The starting design is a 65-residue minibinder whose third strand lies along an exposed strand of the target, the LPS export ABC transporter periplasmic protein LptC from Cytophagales. Backbone hydrogen bonds join the two strands. All structures and outcomes here come from computation, and none has been measured.

Target: MREAEHVEMFYSEAQVVKVKMLADLVYEFQNGDREFPKGIYLEFFDETGNLSSTLRANHAYYFKNEDQWRARGKVEVINLAKNEQLNTEELFWRPTKEEIHTESFVTIRMQNEVIYGEGLEAKQDMSSYTIKKPQGEFTIEENETPR

Starting binder: MNDPFDFDSLEEDKEYTFSELINIGLAAIFSGSERVKTFYLPGGYILKVLRISDDRFIYVRFKLR

The two are predicted to dock like this:
């Protein structure tokens, strides 16, 4: 097991940065798995190099053989263009599919609405998503006073 | 040029963005079947550049603990 701190990682494809990651501490195991005991911060970029979404979590694990990430603890995903936010306690990310999913309780805060339920499948930038078992919603009315 | 690392365009105390490092020509520093380059930076930092394929790279800057 190797230990590194103050990690800054970039992934590029066709000379465009697609992912940036920051982590204060990482453990790398002999099988290529990685653990992030102090959490992670991720930035996802669109094809023009613009910041599209972010992900934060208090803990993460990378499964080398599956090429899959698991985020745990106050997981937050923000779509920046729409200013929409997902919150959950556990989230899986498959980079090659650019998809995230969970079976845990989720809350999605949008401009005028909060939706919640159990389970979600989405694009990693939250441009589209499906809640597996919706459990409720309500409207937030901005700047409204009683008529 | 036989130096696989052209640090003449890098300033030791300057923070670089990923775009700046790409513009220095990271793809050009690999030859043949090379897939990993390691640089040792001030402050005990290590920079690893990993070539996944012809146009896919991972850049990792970190400090060993």
């Amino acid at each position: 097991m190797r230990e590194a701190e103050h990690v800054e990682m970039f992934y590029s494809e066709a000379q465009v940065v697609k992912v940036k990651m920051l982590a204060d501490l990482v453990y790398e195991f002999q099988n290529g798995d990685r653990e992030f005991p102090k959490g992670i911060y991720l930035e996802f970029f669109d094809e023009t190099g613009n910041l599209s979404s972010t992900l934060r979590a208090n803990h993460a694990y990378y499964f080398k053989n599956e090429d899959q990430w698991r985020a745990r603890g106050k997981v937050e995903v923000i779509n920046l263009a729409k200013n929409e936010q997902l919150n959950t306690e556990e989230l899986f990310w498959r980079p090659t599919k650019e998809e995230i999913h969970t079976e845990s309780f989720v809350t999605i805060r949008m401009q005028n609405e909060v939706i919640y339920g159990e389970g979600l499948e989405a694009k990693q930038d939250m441009s589209s998503y499906t809640i597996k078992k919706p459990q409720g919603e309500f409207t937030i009315e901005e700047n409204e006073t009683p008529r | 040029m036989n130096d696989p690392f052209d640090f003449d365009s890098l300033e030791e105390d300057k923070e670089y963005t990923f775009s700046e490092l790409i513009n220095i020509g990271l793809a050009a520093i690999f030859s043949g079947s090379e897939r990993v380059k390691t640089f040792y930076l001030p402050g005990g930092y290590i920079l690893k550049v990993l070539r996944i394929s012809d146009d896919r790279f991972i850049y990792v800057r970190f400090k060993l603990r």

## Position 59

Q: Binder Y59, in strand 3, rests against target F10 and shares a backbone hydrogen bond with it. What does Y59I do?

A: It is predicted to destabilize the complex, and the mutant has no reliable pose. Isoleucine suits strands, but may cover F10 less well than a flat ring.

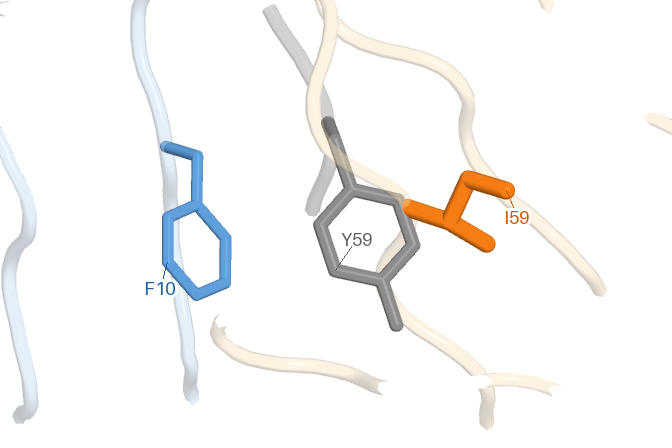
Y59I beside target F10, with the old side chain gray, the new one orange and target residues blue. Throughout, dashed lines are the polar contacts of just the one model drawn; the text counts only contacts that most of the models share.

## Position 62

Q: Binder F62, also in strand 3, contacts target A4 and V7. How does F62T fare?

A: The edit is predicted to destabilize the complex. No clear placement emerges, perhaps because small, polar threonine leaves this nonpolar patch uncovered.

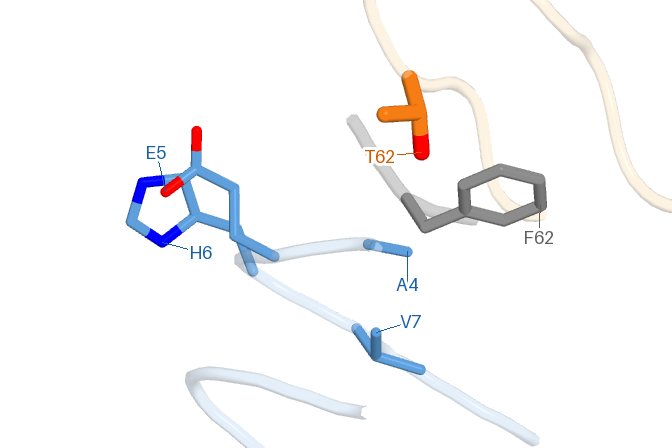
F62T with target A4, E5, H6 and V7.

## Position 18

Q: Binder F18, early in helix 1, leans on target F10. What follows from F18P?

A: This mutant is predicted to stabilize the complex and becomes the running best. P18 makes no lasting target contact, so contacts do not explain the gain. Proline is often tolerated in a helix's first turn and might steady it.

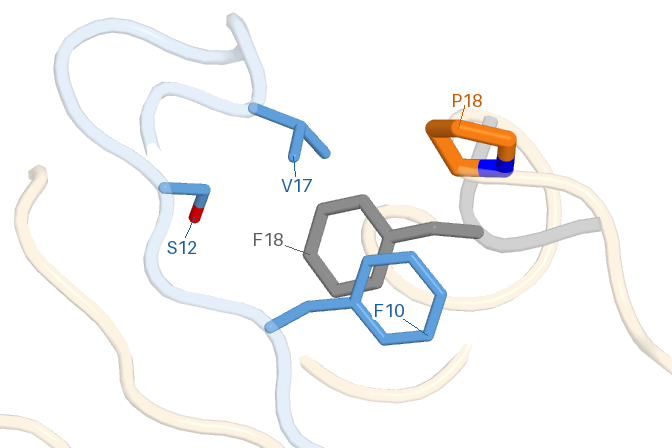
F18P near target F10, S12 and V17.

## Position 61

Q: In strand 3, binder R61 forms a salt bridge and a backbone hydrogen bond with target E8. What about R61N?

A: Strong destabilization is predicted, with no dependable pose. Short, neutral asparagine cannot form the salt bridge and is a poor strand former, and both may matter.

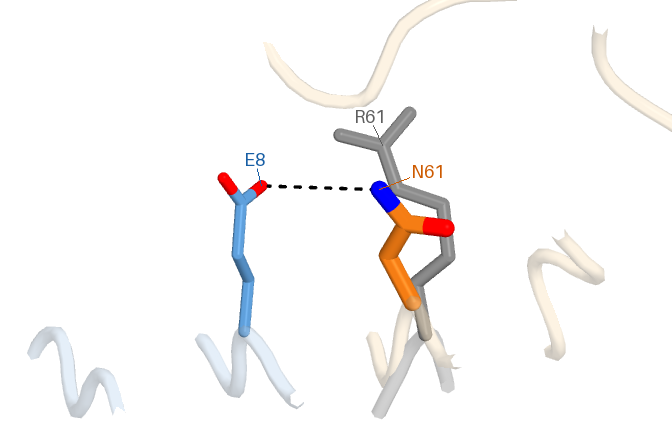
R61N beside target E8.

## Positions 22, 61 and 65

Q: Binder I22, in helix 1, has no stable target contact. R61 pairs with target E8, while R65, at the binder's tail, bonds to the backbone of target E3 and salt-bridges target E5. What do I22L, R61E and R65K do together?

A: They are predicted to destabilize the complex greatly, leaving its arrangement uncertain. Repulsion between binder E61 and target E8 is plausible, but the edits cannot be separated.

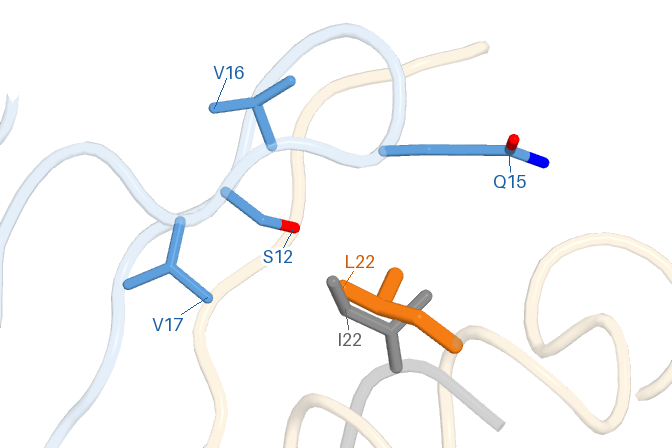
I22L near target S12, Q15, V16 and V17.

## Positions 18, 58 and 65

Q: Binder P18 has no regular partner, I58 in strand 3 touches target M9, and R65 lies against target E3 and E5. How do P18W, I58Y and R65N turn out?

A: The set is predicted to destabilize the complex severely, and no trustworthy pose results. Two bulky rings and a lost positive charge are all possible causes.

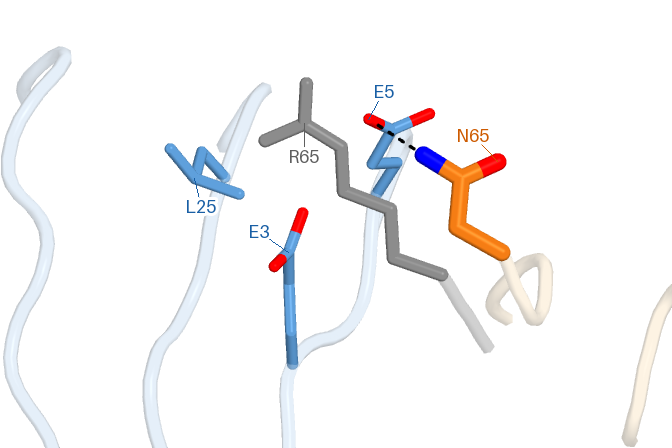
R65N with target E3, E5 and L25.

## Position 63

Q: Binder K63, in strand 3, makes a backbone hydrogen bond with target E5. What happens with K63E?

A: A large destabilization is predicted, without a settled pose. Glutamate offers the same backbone groups, so its negative charge beside this acidic stretch is the likelier problem.

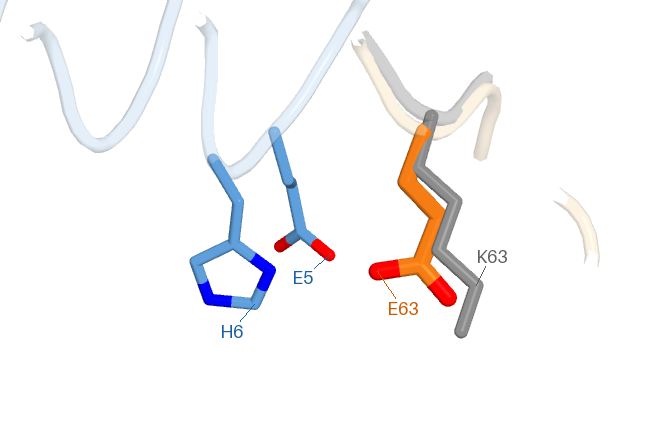
K63E beside target E5 and H6.

## Positions 56, 58 and 61

Q: Along strand 3, binder R56 hydrogen-bonds to target Y11 and lies against it and target E13. I58 meets target M9, and R61 pairs with target E8. What comes of R56I, I58M and R61V?

A: Together they are predicted to destabilize the complex. The new residues keep the same neighbors, but the Y11 hydrogen bond and E8 salt bridge disappear. The binder shifts, bringing its K48 near the similarly charged target R2. Losing two arginines beside glutamates may be responsible, though no edit is isolated.

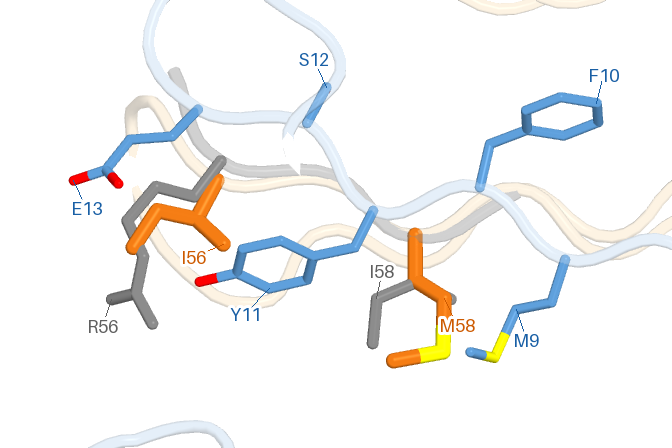
R56I and I58M along target M9 through E13.

## Position 61

Q: Binder R61 still holds target E8 through both backbone and charge. What is the effect of R61Y?

A: Tyrosine is predicted to destabilize the complex. The backbone bond survives in a shifted pose, but the salt bridge does not, and binder K48 nears target R2. Added contacts, including binder P18 on target F10, apparently do not compensate. Tyrosine's preference for strands may explain why it costs less than asparagine.

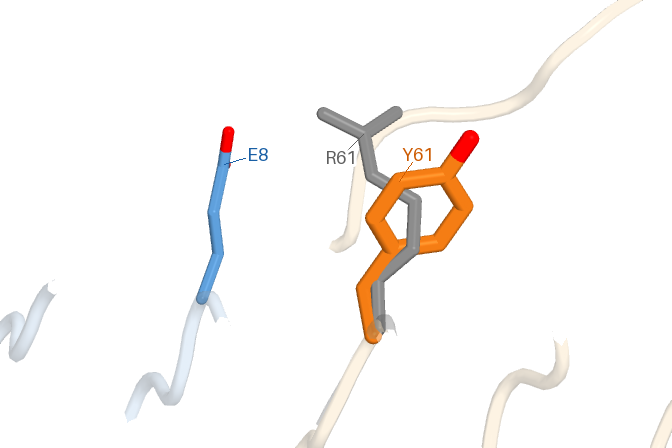
R61Y beside target E8.

## Position 62

Q: Binder F62 covers target A4 and V7. Where does F62V lead?

A: It is predicted to destabilize the complex sharply, and the binder's placement is unresolved. Since nonpolar valine loses out as well as threonine, the ring's size and reach probably matter more than greasiness alone.

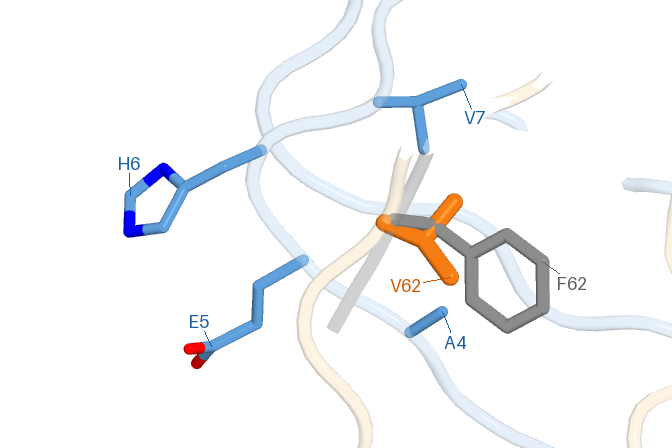
F62V with target A4, E5, H6 and V7.

## Positions 45, 59 and 65

Q: Binder Y45, in strand 2, touches target H6. Y59 sits on target F10, and R65 on target E3 and E5. How do Y45K, Y59H and R65K fare?

A: The prediction is heavy destabilization, with no credible pose. Replacing two tyrosines with more polar residues could weaken packing, but each edit's share is unknown.

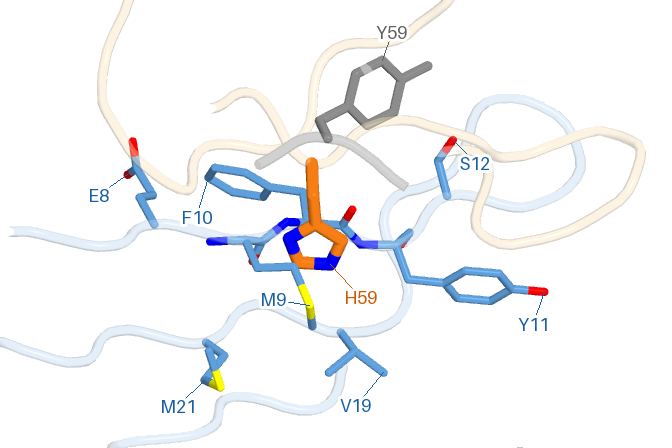
Y59H with target E8 through S12, V19 and M21.

## Positions 1, 23 and 58

Q: Neither binder M1, at the chain's start, nor N23, in helix 1, consistently touches the target, while I58 contacts target M9. What do M1Q, N23Q and I58M bring?

A: They are predicted to stabilize the complex greatly, and this mutant becomes the running best, retaining P18. Binder Q1 stays free, Q23 reaches target Y62, and M58 spans target M9 and Y11. Binder I29 also meets target A4, although binder E15 approaches the like-charged target E13.

Longer side chains may help the helix and strand fit together against the target. No single edit can take the credit, and I58M also appeared in a losing combination.

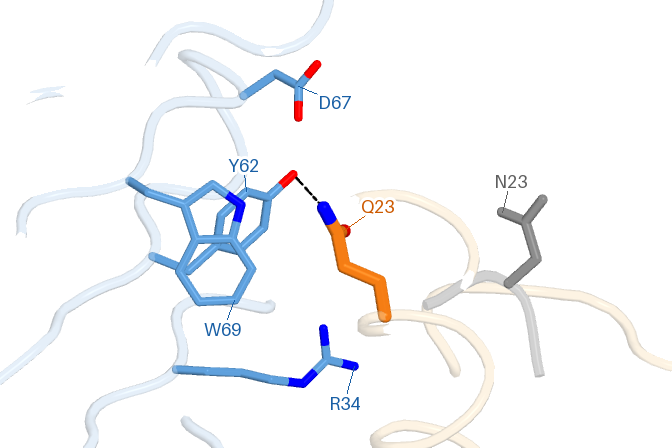
N23Q with target R34, Y62, D67 and W69.

## Positions 18, 56 and 57

Q: Binder P18 now rests on target F44. In strand 3, R56 contacts target Y11 and E13, and F57 bonds to the backbone of target S12. What results from P18G, R56D and F57R?

A: This trio is predicted to destabilize the complex substantially, and its pose is indeterminate. Glycine may loosen the helix and aspartate may repel target E13, but neither idea is tested alone.

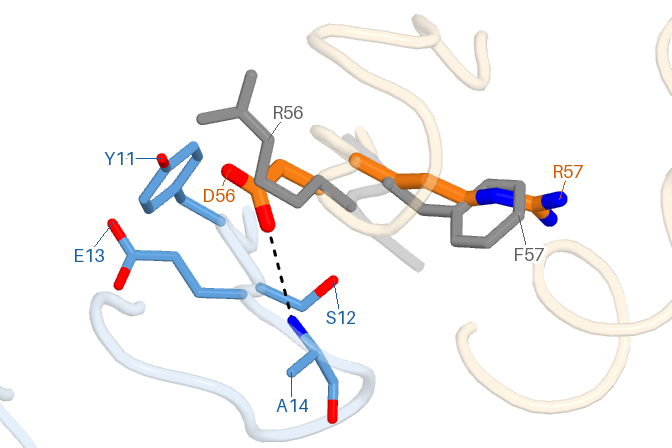
R56D and F57R along target Y11 through A14.

## Position 63

Q: Binder K63 keeps its backbone bond to target E5. What does K63E do in the current running best?

A: Again it is predicted to destabilize the complex strongly. Binder E63 keeps that bond and adds a hydrogen bond to target H6, but sits close to E5's negative charge. The pose moves, parting binder P18 from target F44 and binder S19 from target W93. Repulsion fits both tests of this edit.

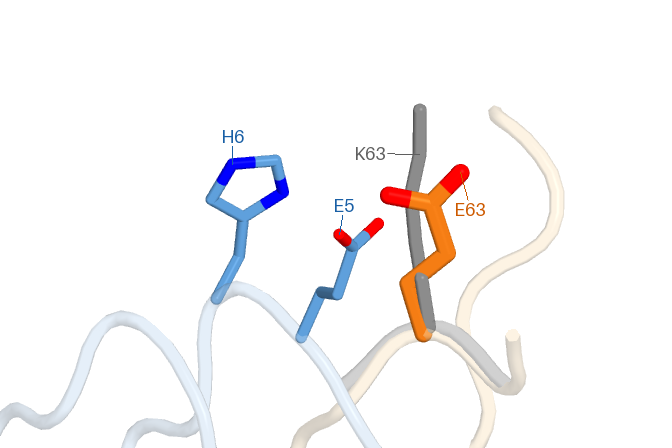
K63E next to target E5 and H6.

## Position 25

Q: Binder G25, in helix 1, only grazes target M9. What changes with G25F?

A: The mutant is predicted to destabilize the complex. The ring reaches target M9 and M21, but binder I22 and M58 both lose M9. It seems to crowd out existing packing.

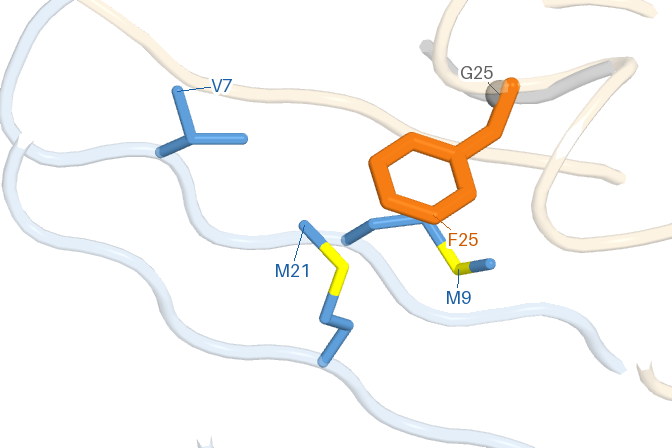
G25F with target V7, M9 and M21.

## Position 22

Q: Binder I22 now nestles among target M9, V19, L42 and W69. How does I22K turn out?

A: Lysine is predicted to destabilize the complex severely. It merely brushes target Q15 in a shifted pose, and binder P18 and S19 lose target F44 and W93. The nonpolar pocket probably cannot accommodate a charge.

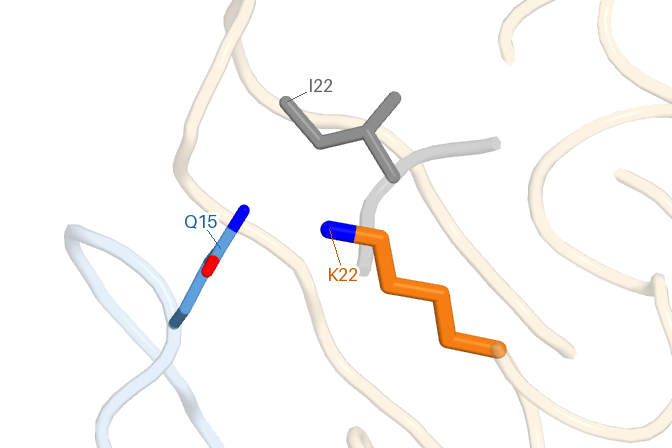
I22K near target Q15.

## What the target wants

The best design overall carries M1Q, F18P, N23Q and I58M. It has a confidently modelled interface and is predicted to form a much more stable complex than the start.

Final binder: QNDPFDFDSLEEDKEYTPSELIQIGLAAIFSGSERVKTFYLPGGYILKVLRISDDRFMYVRFKLR

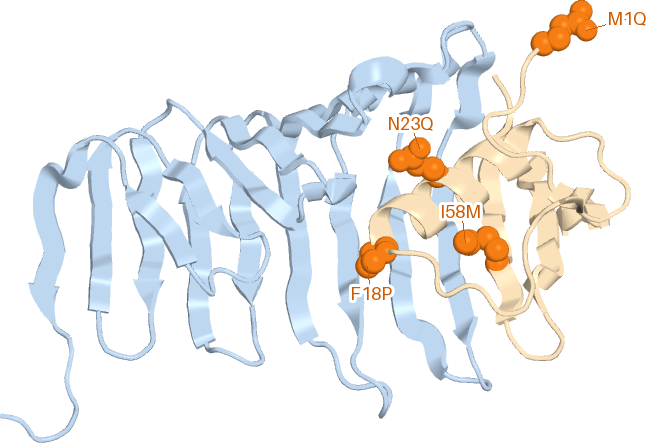
The final complex, with the target pale blue, the binder pale orange and side chains that differ from the start as orange spheres.

The predictions favor a binder strand paired with the target's exposed strand through positions 57, 59, 61 and 63. They prefer aromatic rings at binder 59 and 62, covering target F10 and the A4/V7 patch, along with arginine at 61 for target E8 and lysine over glutamate at 63. Binder R56 and R65 also lie beside target glutamates, though they were changed only in combinations.

In helix 1, the models favor proline at 18, a nonpolar side chain at 22 and little bulk at 25. Binder Q23 and M58 extend the packing, with support only as part of a group. The predictions argue against adding acids opposite the target's glutamates, shrinking the strand's rings, putting charge in the pocket around binder I22 or crowding target M9.